Q: The target is a DUF302 domain-containing protein: MAYFNSKVVNYSFEDAENKIKELLQKEGFGVLTEINVKDTLKKKLDVDFRNYKIFGACNPPLAYKALLMEENIGVLLPCNVILQEKHDGTVQVSAVNPMESMQAVKNSALSEVASEVSKKLERFLSSL
The starting design is a 64-residue minibinder: SEAEQRVFDASYEASRRVESSRDAERWRRELTRRARRDLPGPTARVFEVFIAGAAAQLAFFYPN

The predicted pose of the binder on its target:
Amino acid sequence: MAYFNSKVVNYSFEDAENKIKELLQKEGFGVLTEINVKDTLKKKLDVDFRNYKIFGACNPPLAYKALLMEENIGVLLPCNVILQEKHDGTVQVSAVNPMESMQAVKNSALSEVASEVSKKLERFLSSL
Amino acid sequence: SEAEQRVFDASYEASRRVESSRDAERWRRELTRRARRDLPGPTARVFEVFIAGAAAQLAFFYPN
């Protein structure tokens, strides 16, 4: 299984930004940060890159459960959702799959939280 | 909750103005203070963890 799930969406890049925040909120995720990778790469390396943004998302009740069960889990937080505009103009959203990204953490209680987060992010993607 | 969403919204909008690692550190400090002020203790602690992780990402992508 891939460490992410994705969906090609029928929105402009700009419209998708707002829809991502709205639909994540419906699943209990707030968005803490936005990172504009295109702008950062232009500033840091003077290279051109496609429209690509990373959104850091958090579901506080589920994150609290994870922190109680695995004290170092913060190294894998927040959950990232990616928005990119491919070379052919298609707009794609990707979300982490915690069932795969947390596989190295062998904790059965955490795998229940990871499964719940994965289900919520899959619903988020399907509703785009 | 409404209080949580207001902290999320404030953090998101402020993150868009980060242009350097110093901005990321200022963002971290300000948003941590806001979470402690506006959220119940256990929730504030969760936000502090997320803010710290997000600040490291911001500093990585927006160096000096």
How does it sit on the target?

A: Mainly through its first and third helices. In the first, binder Phe8, Tyr12 and Ser15 follow the target strand from Gly30 to Glu34. In the third, binder Phe50 lies against target Cys58, Leu77 and Pro78, and binder Phe61 against target Ile35, Val37, Thr40 and Ile54. All structures and outcomes here are computed, not measured.

Q: Gain, loss or no change from F8L+Y12L+P63L?

A: A predicted loss, so the starting design remains the running best. Binder Leu8 no longer reaches target Cys58 and Pro60, and binder Leu12 gives up target Phe55 and the hydrogen bond to Glu34. Binder Leu63 only grazes target Lys44. The aromatic rings may supply needed reach, but the replacements cannot be judged separately.

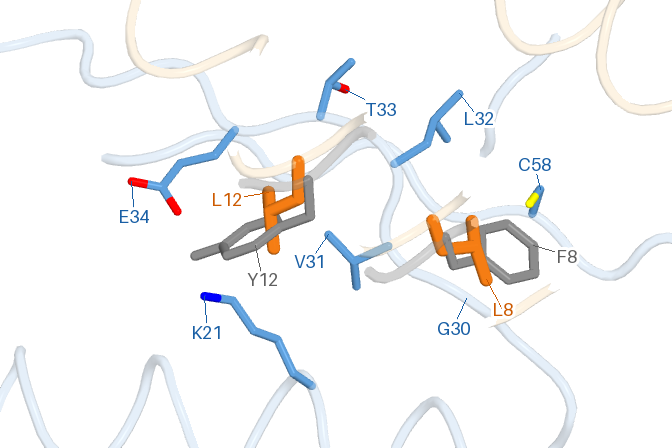
Y12L and F8L near target Lys21, Leu32, Glu34 and Cys58, with old side chains gray, new ones orange and target residues blue. In every panel, a dashed line is a polar contact in that particular model; the text goes by what most predictions agree on, which may be fewer bonds.

Q: Would A54G likely compromise the binder's hold on the target?

A: Unlikely; the hold is predicted to tighten greatly, and this mutant becomes the running best. Binder residue 54, in the third helix, only brushes target Thr33 and Pro78 either way, so its contacts do not explain the gain. Glycine usually costs helix stability, but removing the methyl may let this helix settle closer.

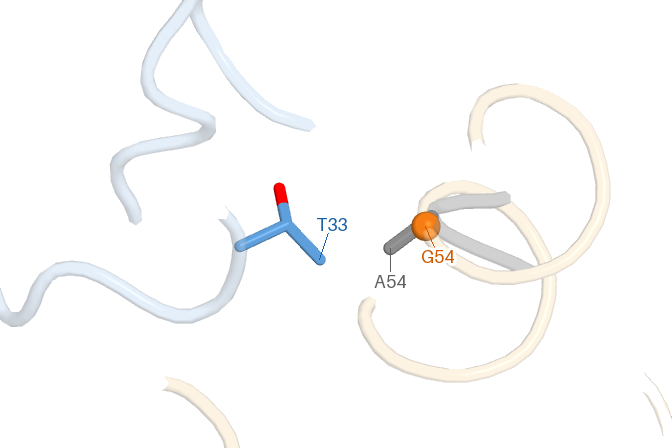
A54G beside target Thr33.

Q: Does G53K improve complementarity at the interface?

A: No, predicted binding worsens. Binder Gly53 skims target Leu77 and Pro78, whereas lysine hydrogen-bonds to the backbone of target Gly74. Meanwhile binder Val49 leaves target Leu67, and hydrogen bonds to target Asn80 and Thr40 vanish, suggesting that the long side chain displaces the helix.

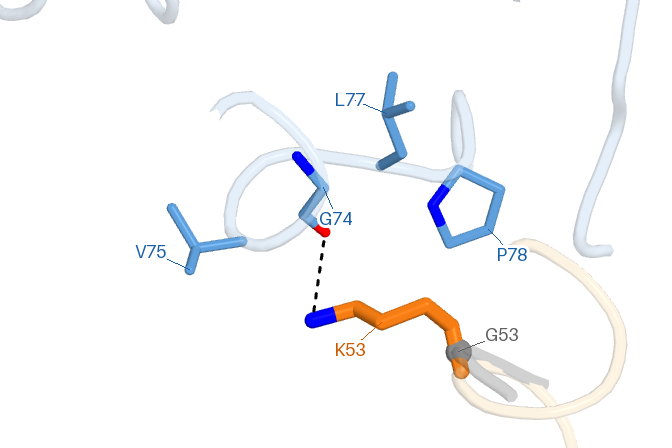
G53K with target Gly74, Val75, Leu77 and Pro78.

Q: State how G53S alters the interaction with the target.

A: The modelled interaction is diminished. Serine hydrogen-bonds to the backbone of target Leu77, but binder Gln57 again loses its bond to target Asn80. Even a small side chain may crowd this spot, and binder Gly53 stays.

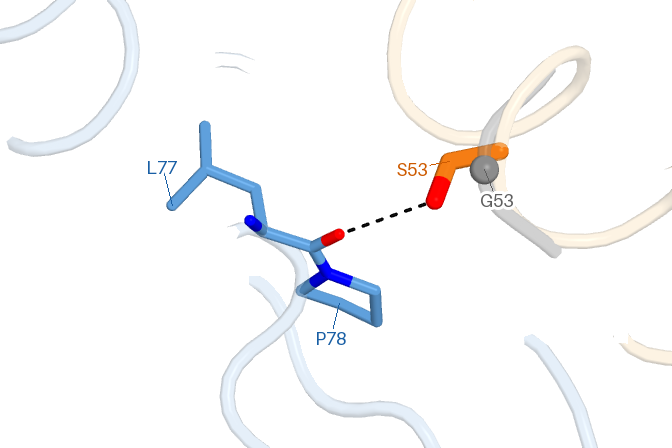
G53S with target Leu77 and Pro78.

Q: Does the F61W mutant gain or lose affinity compared with the running best?

A: It gains predicted affinity and is carried forward. Binder Trp61 meets the same target residues, Ile35, Val37, Thr40 and Ile54, and keeps the backbone hydrogen bond to Thr40. Its broader ring probably covers this largely hydrophobic patch better, outweighing lost hydrogen bonds from binder Ser11 and Gln57.

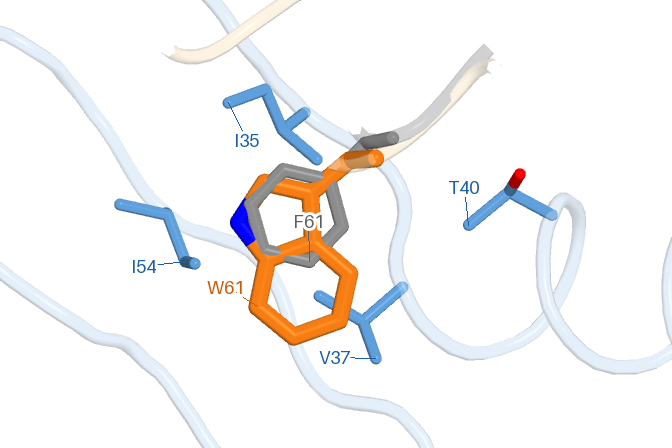
F61W among target Ile35, Val37, Thr40 and Ile54.

Q: Gain, loss or no change from L58Y?

A: A large computed loss. Binder Leu58, in the third helix, rests on target Thr33, and tyrosine adds target Ile35. However, binder Tyr12 loses target Thr33 and binder Trp27 loses target Leu32, as though the ring pushes its neighbours aside.

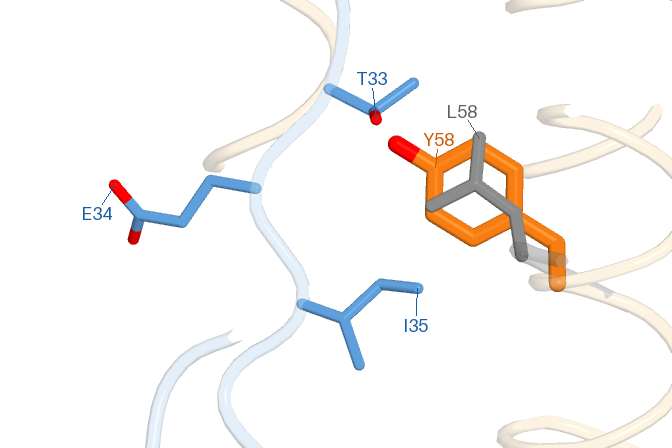
L58Y beside target Thr33, Glu34 and Ile35.

Q: Would N64D likely weaken the hold?

A: Unlikely; the predicted hold stays about the same, and the running best keeps Asn64. This last binder residue scarcely meets target Lys44 in either form, and the added negative charge yields no salt bridge.

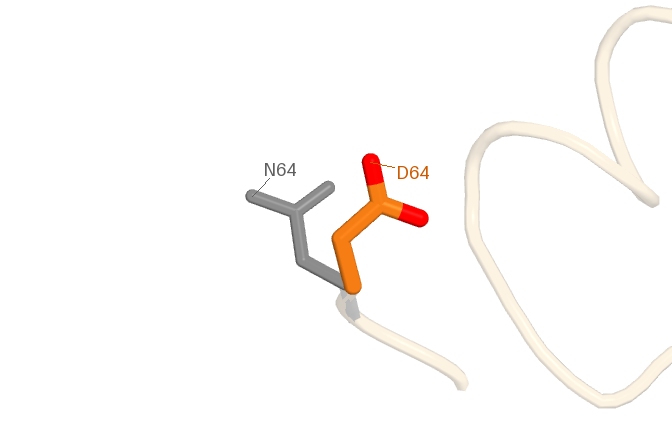
N64D, with no target residue near enough to draw.

Q: Does N64W improve the fit?

A: No, binding is predicted to worsen. Tryptophan also stays at the fringe of target Lys44, and binder Ser11 regains its hydrogen bond to the backbone of target Leu32. These contacts leave the decline unexplained.

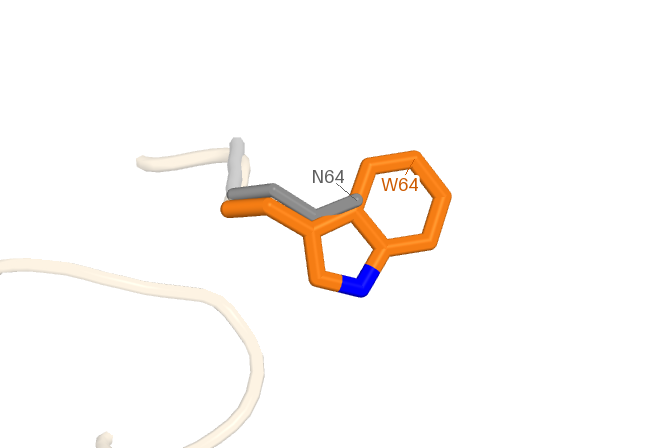
N64W, with no target residue within drawing range.

Q: How does W61L alter the interaction?

A: It is greatly diminished in the prediction. Binder Leu61 keeps target Ile35 and Thr40 but loses Val37, Ile54 and the backbone hydrogen bond to Thr40. Neighbouring binder Tyr62 also loses its bond to target Asn36. Together with F61W, this suggests that the patch rewards a broad aromatic surface.

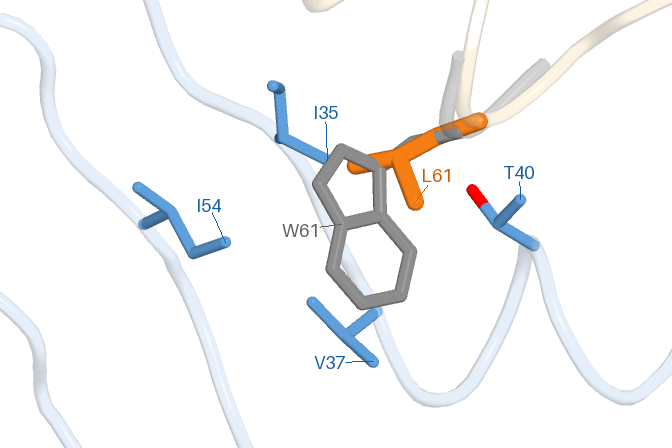
W61L among target Ile35, Val37, Thr40 and Ile54.

Q: Explain whether G54L gains or loses affinity against the running best.

A: It loses a great deal of predicted affinity. Binder Leu54 presses on target Leu32, Thr33 and Pro78, where glycine made little contact. Since glycine outperforms both alanine and leucine, a side chain here probably acts as a wedge, despite the extra contacts.

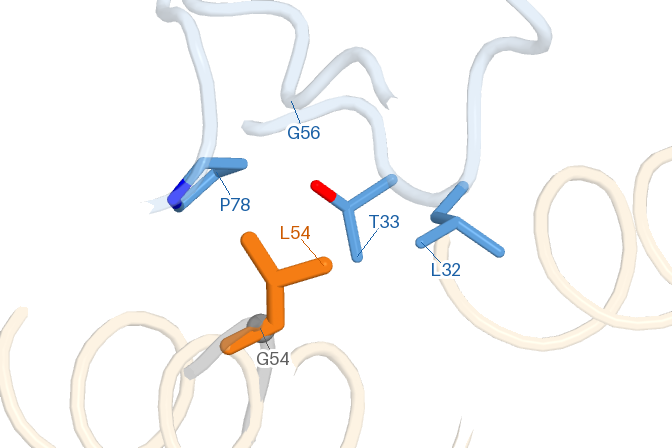
G54L with target Leu32, Thr33, Gly56 and Pro78.

Q: Gain, loss or no change from F8V+S15L+V46L?

A: A large predicted loss, with no reliable placement of the binder. In the running best, binder Phe8 and Val46 both meet target Pro60, and binder Ser15 hydrogen-bonds to the backbone of target Glu34. Leucine cannot make that side-chain bond, but any of the replacements could be responsible.

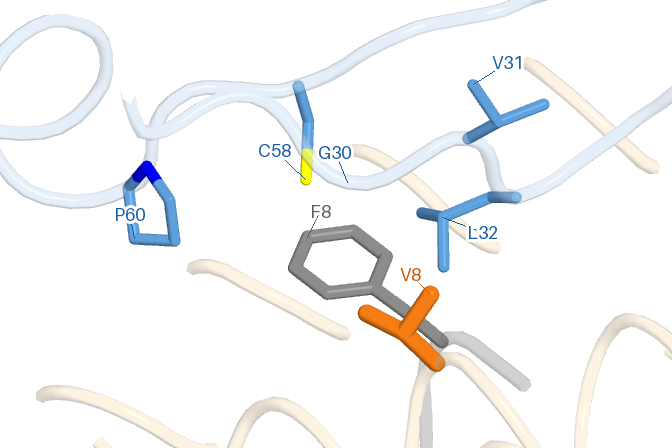
F8V with target Gly30, Leu32, Cys58 and Pro60.

Q: Would Y12H+V46P+I51Y likely compromise the hold?

A: Yes, severely according to the prediction, and the pose is too uncertain to read new contacts. Histidine shortens binder Tyr12, which spanned the target strand. Proline may distort the third helix where binder Val46 met target Pro60 and Tyr64, and binder Tyr51 adds bulk where isoleucine grazed target Leu32. Their separate effects are unknown.

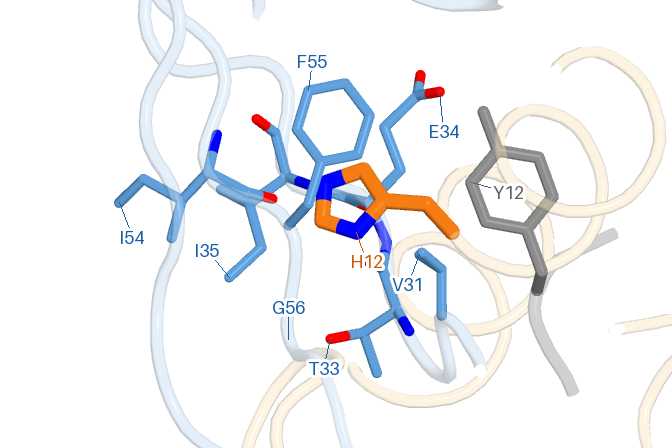
Y12H, with the mutant laid onto the earlier design's pose, near target Val31, Thr33, Glu34 and Phe55.

Q: Does S11K+R16N+Q57H improve complementarity?

A: No, computed binding worsens sharply, and no dependable pose emerges. Beforehand, binder Ser11 rests on target Leu32, binder Arg16 forms a salt bridge with target Glu34, and binder Gln57 lightly meets target Ile35, Pro78 and Asn80. Lysine may suit that hydrophobic leucine poorly, though the cause is unresolved.

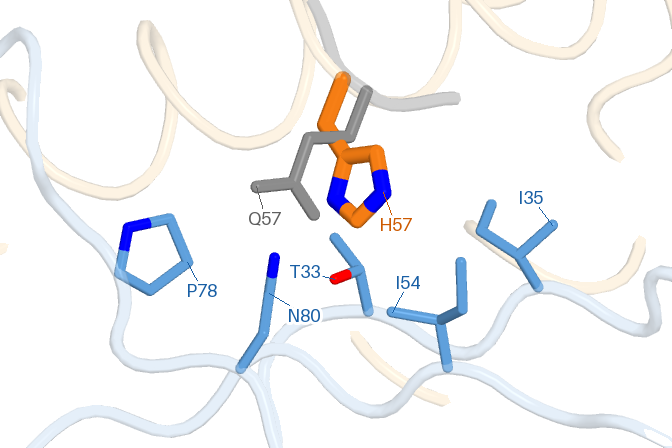
Q57H with target Ile35, Pro78 and Asn80.

Q: State how F8M+F50L+W61F alters the interaction.

A: The predicted interaction is diminished. Binder Met8 and Phe61 keep their predecessors' partners, while binder Leu50 trades target Pro60 and Ala63 for Pro78. Undoing the favorable F61W replacement plausibly contributes, but the other effects are not isolated.

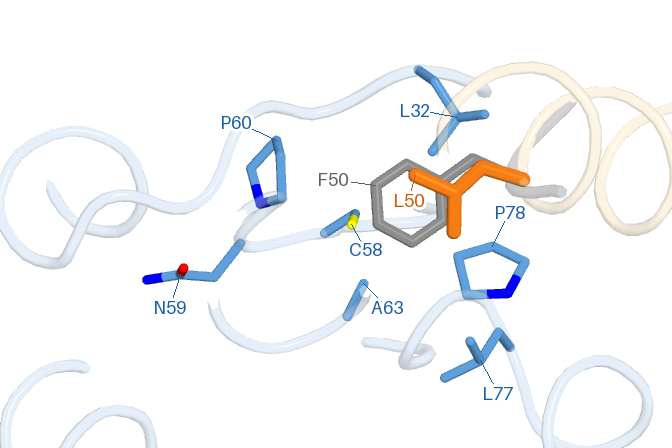
F50L with target Cys58, Pro60, Ala63, Leu77 and Pro78.

Q: Does S15F+G54A+Y62F gain or lose affinity compared with the running best?

A: It is expected to lose heavily, and its position on the target is uncertain. It restores the disfavored binder Ala54 and removes the hydroxyls of binder Ser15 and Tyr62, which bonded to the target backbone at Glu34 and Asn36. Each change could contribute.

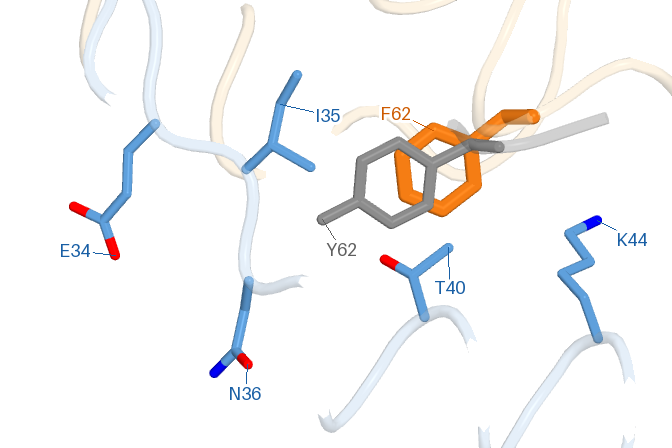
Y62F with target Ile35, Asn36 and Thr40.

Q: Gain, loss or no change from I51W?

A: A large modelled loss. Binder Ile51, in the third helix, hardly reaches target Leu32, whereas tryptophan lies against it. Binder Trp27 then loses that same leucine, and binder Leu58 loses target Thr33. The ring seems to disturb existing packing to make room for itself.

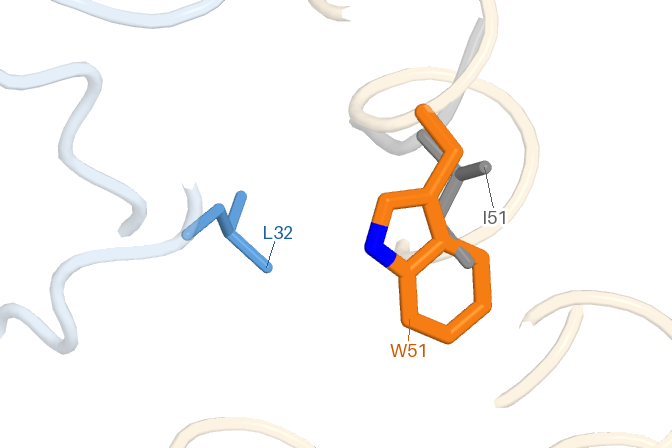
I51W beside target Leu32.

Q: Would E4V+R16K+F50L likely compromise the hold?

A: Unlikely; the hold is predicted to tighten, making this the running best. Binder Val4, like the glutamate, only skirts target Pro60. Binder Lys16 stays against target Glu34 without the salt bridge, and binder Leu50 again exchanges target Pro60 and Ala63 for Pro78. Target Leu32 gains binder Tyr12 and loses binder Trp27. These shifts do not clearly explain the gain, and no replacement earns the credit alone.

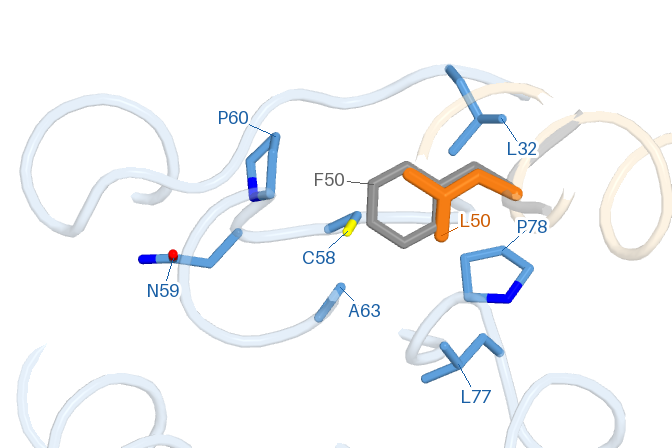
F50L among target Cys58, Pro60, Ala63, Leu77 and Pro78.

Q: Does S15L improve complementarity at the interface?

A: No, predicted binding worsens greatly. Binder Leu15 touches target Thr33 and Glu34 but cannot replace serine's hydrogen bond to the Glu34 backbone. Binder Tyr12 also loses its backbone bond with target Leu32, and binder Phe8 leaves target Cys58. A small polar residue probably keeps the first helix seated along the strand.

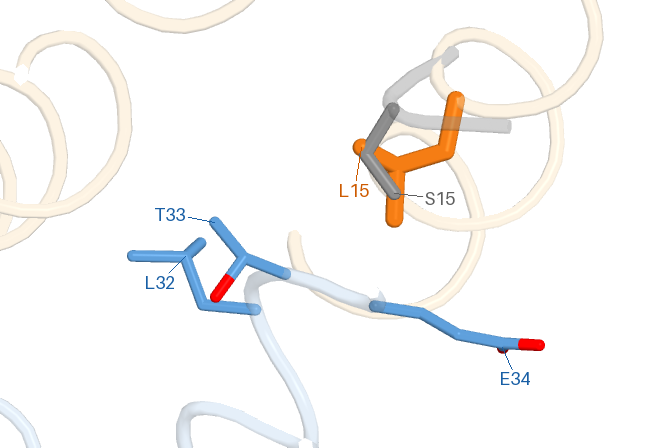
S15L with target Leu32, Thr33 and Glu34.

Q: Which design is best overall?

A: The one carrying E4V+R16K+F50L+A54G+F61W, which has a confidently modelled interface and is predicted to bind far better than the start.
Its sequence is: SEAVQRVFDASYEASKRVESSRDAERWRRELTRRARRDLPGPTARVFEVLIAGGAAQLAFWYPN

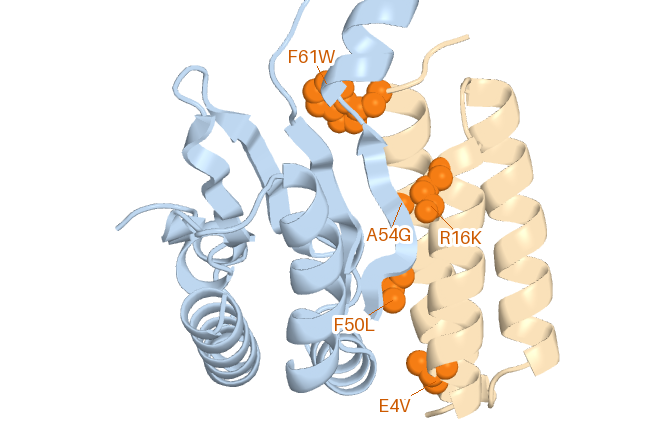
The whole final complex, with the target pale blue, the binder pale orange and side chains that differ from the start as orange spheres.

Q: What does this target want from a binder?

A: The predictions favor aromatic binder Phe8 and Tyr12 along the target strand from Gly30 to Glu34, though these are only ever replaced in combinations. Beside them, binder position 15 suits a small hydrogen-bonding serine. Binder position 61 prefers a broad ring against target Ile35, Val37, Thr40 and Ile54, with tryptophan ahead of phenylalanine and leucine, while binder Tyr62 bonds to the target backbone nearby. Binder position 50 supplies hydrophobic contact with target Cys58, Leu77 and Pro78, where leucine serves in the best combination.

The predictions also favor leaving room: glycine at binder positions 53 and 54, and aliphatic Ile51 and Leu58 over the larger rings tried there. Neither replacement at binder position 64 helps. Above all, they argue against adding bulk for a new contact at the expense of the packing and backbone hydrogen bonds already in place.